# Minibinder side chains against a Xanthomonadales antibiotic biosynthesis monooxygenase

This site on the antibiotic biosynthesis monooxygenase from Xanthomonadales poses a problem of mixed chemistry. Aromatic and aliphatic side chains lie close to charged groups and exposed backbone, so a binder has to cover nonpolar surface without leaving polar atoms stranded. All structures and outcomes described here come from computational prediction, and none is measured.

Target sequence: MSAGDAGIGLVVLYRWRLRPGAEDAFVQAWREITETLLRHGSFGSRLHRGDDGLWYGYAQWPDAATRAAATAAGAVDPALFARMSACIEASFPEIALAPVADLLRLPHNPTPG

Starting binder, 73 residues: NPDPGSANRQRVMALLLRLYDRAERMLRREERRRRRAGAPPGEDSELARRLRALLARITKRMWDQVFSSPADQ

The binder's first helix runs along the target's Pro78, Phe81, Ala82 and Ile88. Its second helix reaches from target Thr71 to Tyr14 and Trp16, and the following loop meets target Ser91 and Glu94. Each variant is made from, and compared with, the best design so far, called the parent.

## W63A

W63A is predicted to be neutral for binding. Binder Trp63, in the second helix, lies against the target's Leu37, Arg67, Thr71 and Phe81, while alanine reaches only Phe81. The indole's extra contacts apparently bring little net benefit. The parent stays.

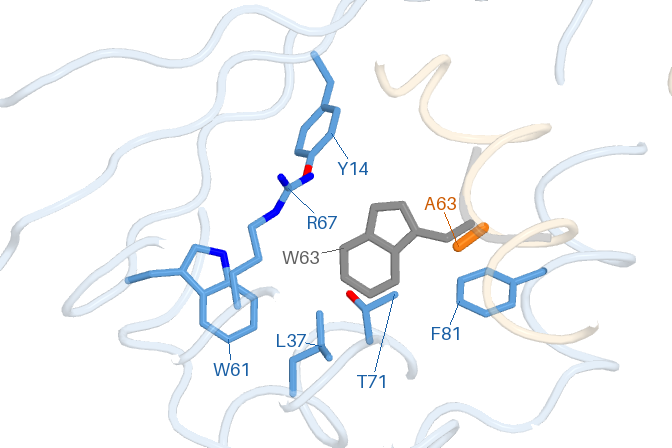
W63A near target Leu37, Arg67, Thr71 and Phe81, with the old side chain gray, the new one orange and target residues blue. These views use one predicted model apiece and draw its polar contacts as dashes; some don't hold up in repeat predictions, and the text doesn't count them.

## R9F/M13P/M62I

Once R9F/M13P/M62I is in the sequence, predicted affinity is lower. In the first helix, Phe9 trades arginine's hydrogen bond to the target's Ile88 backbone for nonpolar contact, and Pro13 loses methionine's hold on target Phe81 and Ala82. Binder Ile62 keeps methionine's partners. Binder Ser6 also loses its backbone partner, and binder Arg11 approaches the like-charged target Arg19. Proline may distort the helix, but its effect is not isolated.

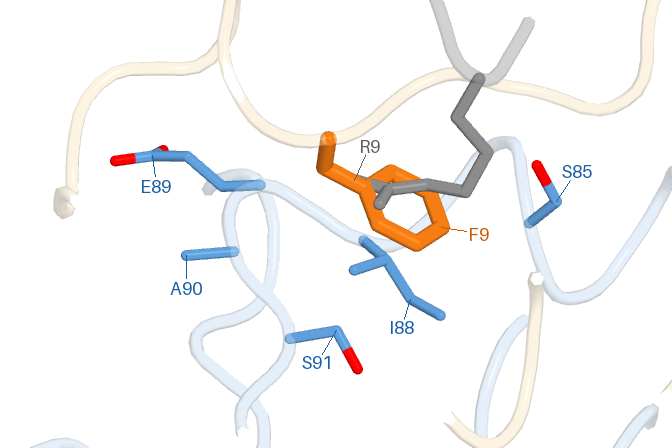
R9F beside target Ser85, Ile88 and Ser91, with the old binder laid onto the new pose.

## R9E/L17M/F67R

Modelled binding by R9E/L17M/F67R trails the parent's by a wide margin. Binder Phe67, at the end of the second helix, sits among the target's Tyr14, Trp16, Trp30 and Met84. Arginine hydrogen-bonds to Tyr14 and Thr71 but leaves the rest of that pocket and brings positive charge near the target's own Arg67, a plausible cost. Binder Glu9 loses the bond to target Ile88, while Met17 broadens its contact around target Pro78.

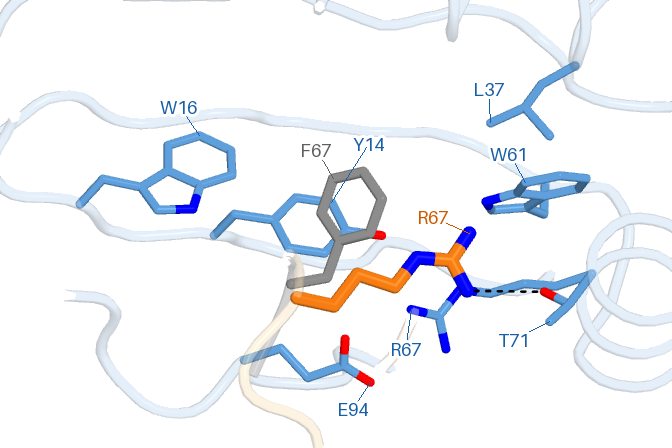
F67R among target Tyr14, Trp16, Arg67 and Thr71.

## Y20L

With Y20L, the binder is expected to hold the target about as well as before. Both side chains rest against target Pro78 from the first helix, so this contact does not seem to need a ring. Tyr20 stays in the parent.

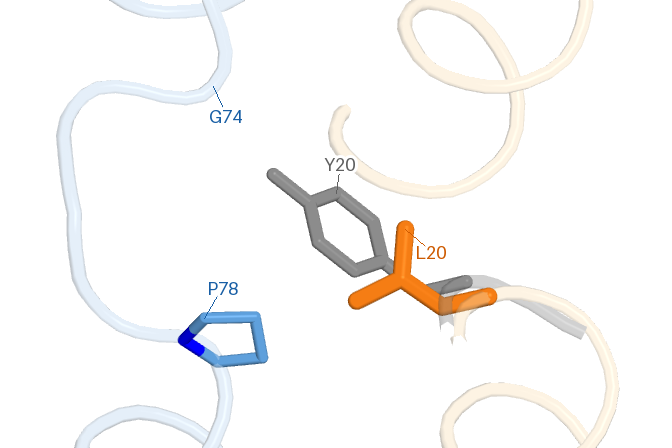
Y20L next to target Gly74 and Pro78.

## L17E/V66A/S68F

For L17E/V66A/S68F, predicted affinity falls steeply. Binder Glu17 gives up leucine's contact with target Pro78. Val66, in the second helix, has backbone hydrogen bonds to target Trp16 and Ser91 and touches Phe81, Met84 and Ser85; alanine retains only Phe81. In the binder's loop, Phe68 reaches target Phe92 and Pro93 but forfeits serine's hydrogen bonds to Ser91. Any of these losses could contribute.

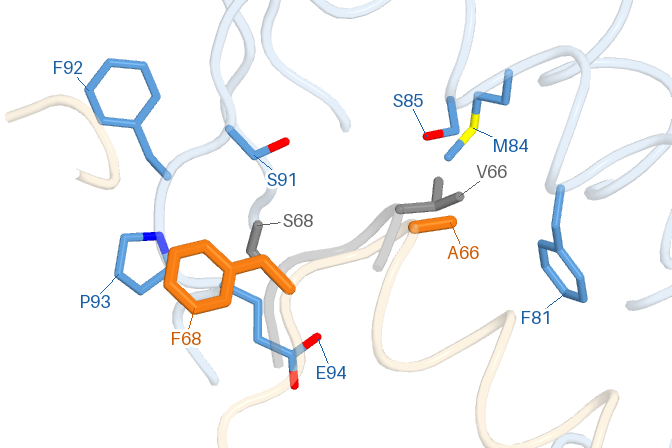
V66A and S68F with target Phe81, Met84, Ser91, Phe92 and Pro93.

## R9K/L17N/F67L

R9K/L17N/F67L is computed to be strongly unfavorable for binding. Binder Lys9 only grazes target Ile88, Asn17 sets a polar amide against target Pro78, and Leu67 keeps only Tyr14 of the target's aromatic pocket. Hydrogen bonds from binder Ser6 to target Ile88 and from binder Val66 to target Ser91 also disappear, suggesting that both helices sit less well.

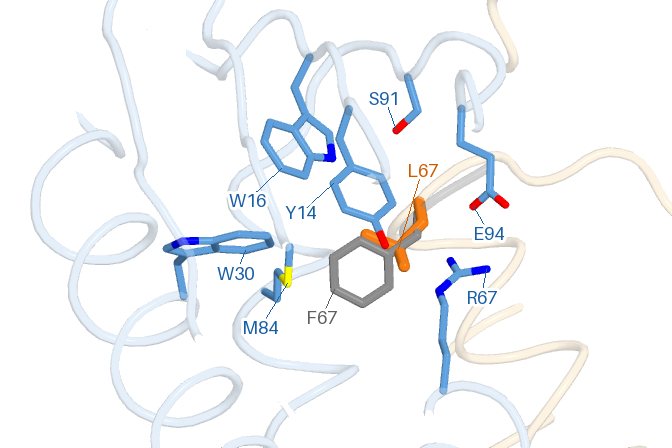
F67L facing target Tyr14, Trp16, Trp30 and Met84.

## M62F

Once M62F is present, affinity is expected to drop. Like methionine, the new ring on the second helix contacts target Pro78 and Phe81, yet the distant binder Ser6 loses its hydrogen bond to target Ile88. A rigid ring may fit less easily than a flexible chain here and shift the binder.

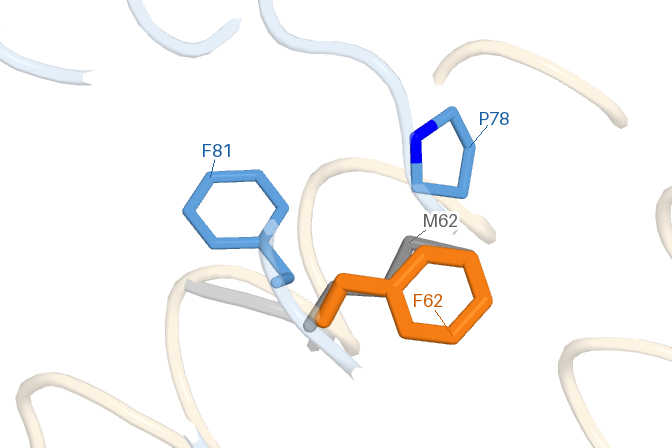
M62F against target Pro78 and Phe81.

## L17T/W63R/V66Y

Predicted binding by L17T/W63R/V66Y falls far short of the parent's. The variant shortens the binder side chain at target Pro78, replaces the tryptophan near target Arg67 with a like charge, and puts a large ring in valine's place by target Phe81 and Met84. No reliable bound arrangement emerges, so contacts cannot identify the cause.

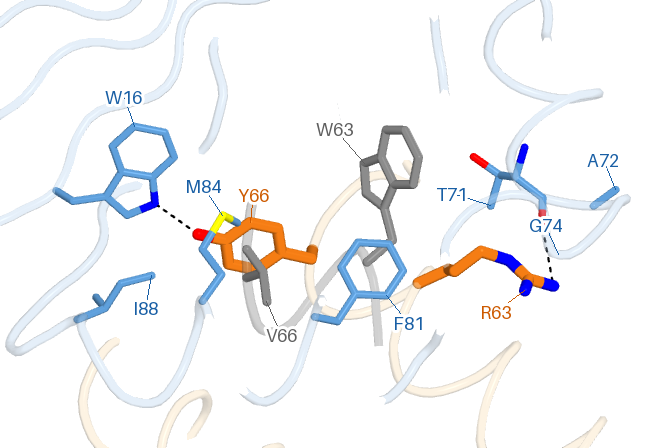
V66Y and W63R with target Trp16, Thr71, Phe81 and Met84.

## F67V

With F67V, the binder's modelled grip is about the same. Valine keeps only target Tyr14 from phenylalanine's pocket, while neighboring binder Val66 gains target Ile88, which may compensate. Reduced pocket contact alone is therefore unlikely to explain the large loss with R9K/L17N/F67L. Phe67 remains in the parent.

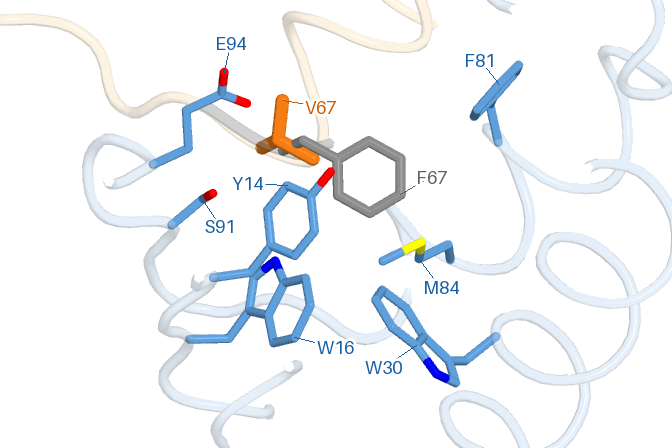
F67V near target Tyr14, Trp16, Trp30 and Met84.

## R9N/M13L/T59R

For R9N/M13L/T59R, computed affinity drops sharply. Binder Asn9 makes no lasting contact, and Leu13 leaves target Phe81 and Ala82 to brush Ser85. On the second helix, Arg59 lies against target Gly74 where threonine touched Thr71. Lost nonpolar cover at binder position 13 is one possible cause.

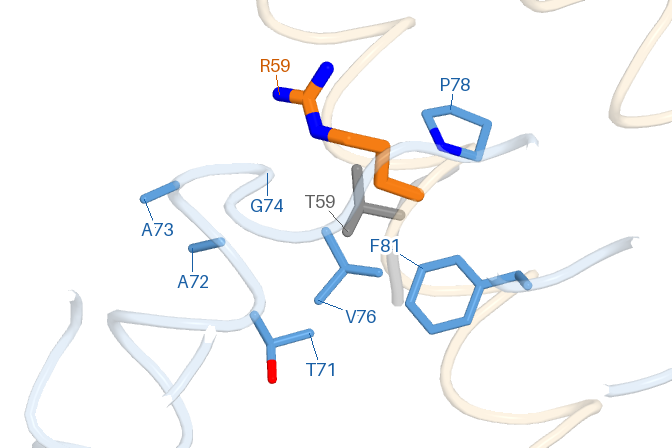
T59R beside target Thr71, Gly74 and Val76.

## F67W

F67W is predicted to be unfavorable for binding, though with some doubt. The indole touches target Tyr14 and Met84 but loses Trp16 and Trp30. It may be too broad to settle as phenylalanine does, and it is not carried forward.

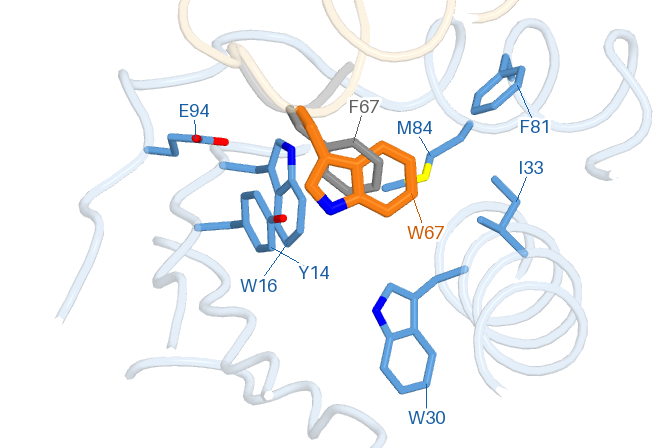
F67W among target Tyr14, Trp16, Trp30 and Met84.

## R9N

Once R9N is introduced alone, predicted affinity is essentially unchanged. The binder loses arginine's hydrogen bond and side-chain contact with target Ile88, so these appear dispensable. The loss with R9N/M13L/T59R thus points toward the other replacements or their combination. The parent keeps Arg9.

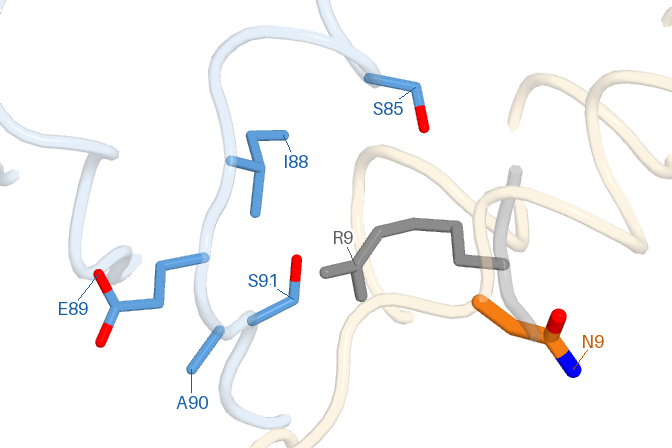
R9N near target Ser85, Ile88 and Ser91.

## F67Y

Modelled binding by F67Y surpasses the parent's. Tyrosine stays against target Tyr14, Trp16 and Met84, although contact with Trp30 is lost. Its hydroxyl may suit a pocket bordered by polar groups, but no new hydrogen bond appears, and the contacts do not explain the gain. This variant becomes the parent.

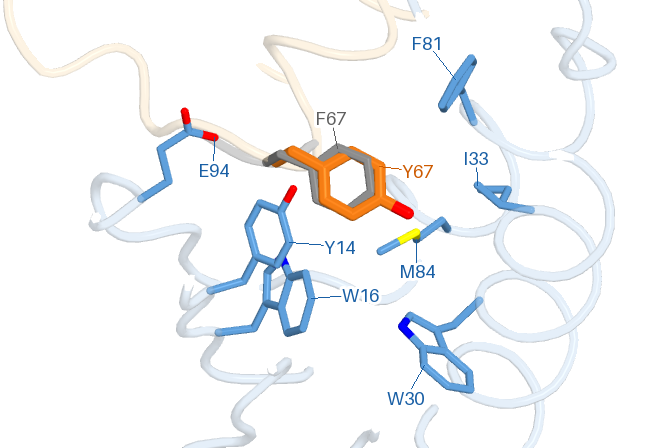
F67Y among target Tyr14, Trp16, Trp30 and Met84.

## Y67K

With Y67K, the binder is predicted to hold the target far less well. Lysine forms a salt bridge with target Glu94 but leaves Trp16 and Met84 and approaches the target's Arg67. Binder Val66 also loses target Phe81. The salt bridge apparently cannot offset lost nonpolar contact and nearby like charge, consistent with the earlier variant containing F67R.

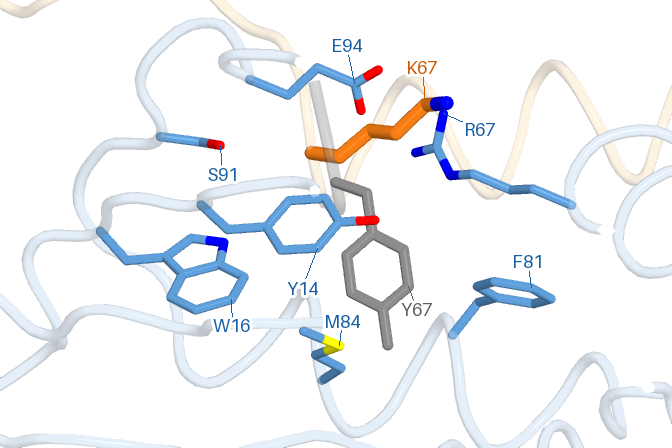
Y67K with target Tyr14, Trp16, Arg67 and Glu94.

## D3S/M62L/V66A

For D3S/M62L/V66A, expected affinity falls. Binder position 3, in the opening loop, only skims the target either way, and Leu62 retains target Pro78 and Phe81. Binder Ala66 loses target Met84, Ser85 and Ile88, along with the hydrogen bond to Ser91. This makes V66A a reasonable suspect, though it is not tested alone.

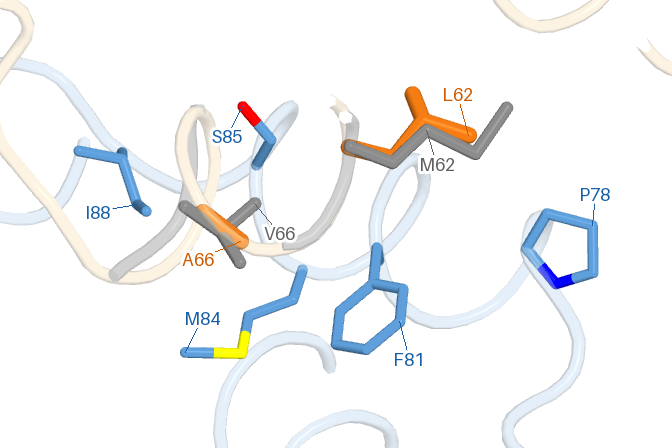
V66A and M62L near target Pro78, Phe81, Met84 and Ile88.

## Y20H/T59N/W63F

Y20H/T59N/W63F is predicted to favor binding. Binder His20 keeps tyrosine's contact with target Pro78. Asn59 stays by target Gly74, gives up Phe81 and adds a hydrogen bond to the Val76 backbone, a natural partner for an amide. The smaller Phe63 retains target Thr71 and Phe81 while releasing Leu37. The new bond may help, but no replacement can be credited separately. All three enter the parent.

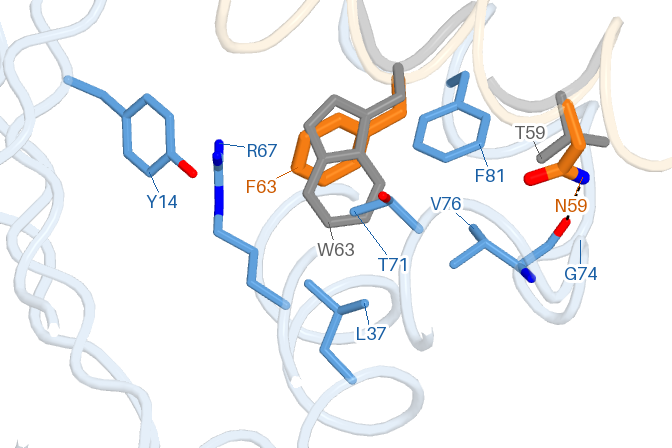
W63F and T59N with target Thr71, Gly74, Val76 and Phe81.

## H20F

Once H20F is in place, computed affinity stays about level. Phenylalanine meets target Pro78 just as histidine does, reinforcing the impression from Y20L that this position is tolerant. His20 is retained.

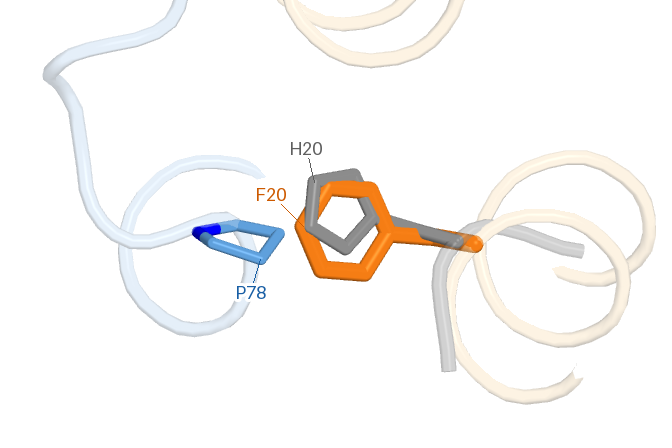
H20F beside target Pro78.

## S69P

Predicted binding by S69P trails the parent's. Binder Ser69 has no persistent target contact in this parent, whereas proline touches target Ser91 and Phe92. However, binder Asn59 loses its hydrogen bond to target Val76. Stiffening the loop may shift the preceding helix, outweighing the added contact.

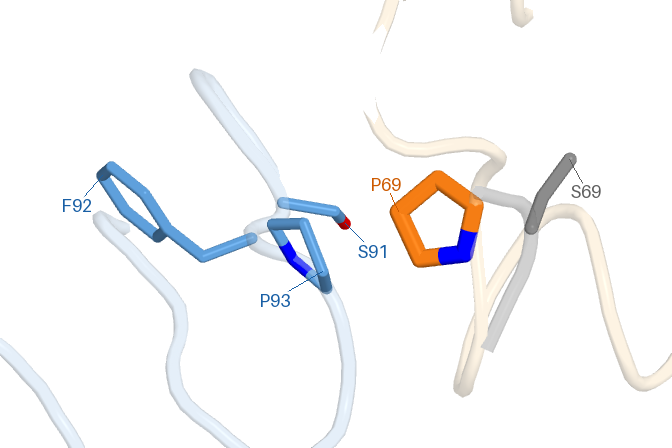
S69P near target Ser91, Phe92 and Pro93.

## S6A/L17A/N59R

With S6A/L17A/N59R, the modelled grip is much weaker. Binder Ala6 lacks the hydroxyl that bonds to the target's Ile88 backbone, and Ala17 no longer reaches target Pro78 or Ala82. Binder Arg59 hydrogen-bonds to the backbone of target Gly74 instead of Val76. Both helices lose existing contacts, and the cost cannot be apportioned.

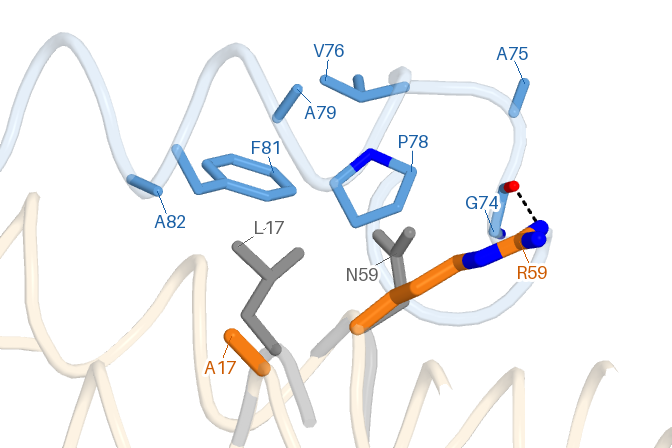
N59R and L17A with target Gly74, Val76, Pro78 and Ala82.

## The best design overall

The best design carries Y20H/T59N/W63F/F67Y. It is predicted to bind far better than the starting design, with a confidently modelled interface.

Final sequence: NPDPGSANRQRVMALLLRLHDRAERMLRREERRRRRAGAPPGEDSELARRLRALLARINKRMFDQVYSSPADQ

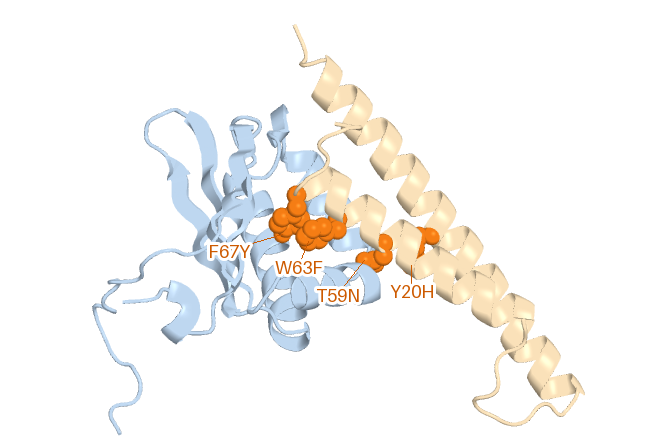
The whole final complex, with the target pale blue, the binder pale orange and side chains that differ from the start as orange spheres.

## What this target wants from a binder

The predictions favor nonpolar cover of the target's Pro78, Phe81, Ala82 and Met84, supplied by binder Met13, Leu17, Met62 and Val66. Every variant altering these residues fares worse, although only M62F is tested alone. At binder position 67, tyrosine is the preferred partner for target Tyr14 and Trp16. Phenylalanine and valine are workable there, and tryptophan is probably less suitable.

Around this core, the favored design uses small polar side chains: binder Ser6 bonds to the target's Ile88 backbone, Asn59 to the Val76 backbone, and Ser68 to Glu94. Evidence for each comes from combined replacements. Binder positions 20 and 63 accept side chains of different sizes, with histidine and phenylalanine in the best design, and position 9 tolerates asparagine.

The predictions argue against positive charge at binder position 67, phenylalanine at 62 and proline at 69. They also caution against judging a replacement by a new contact alone, since a salt bridge or added packing can accompany a net loss in predicted binding.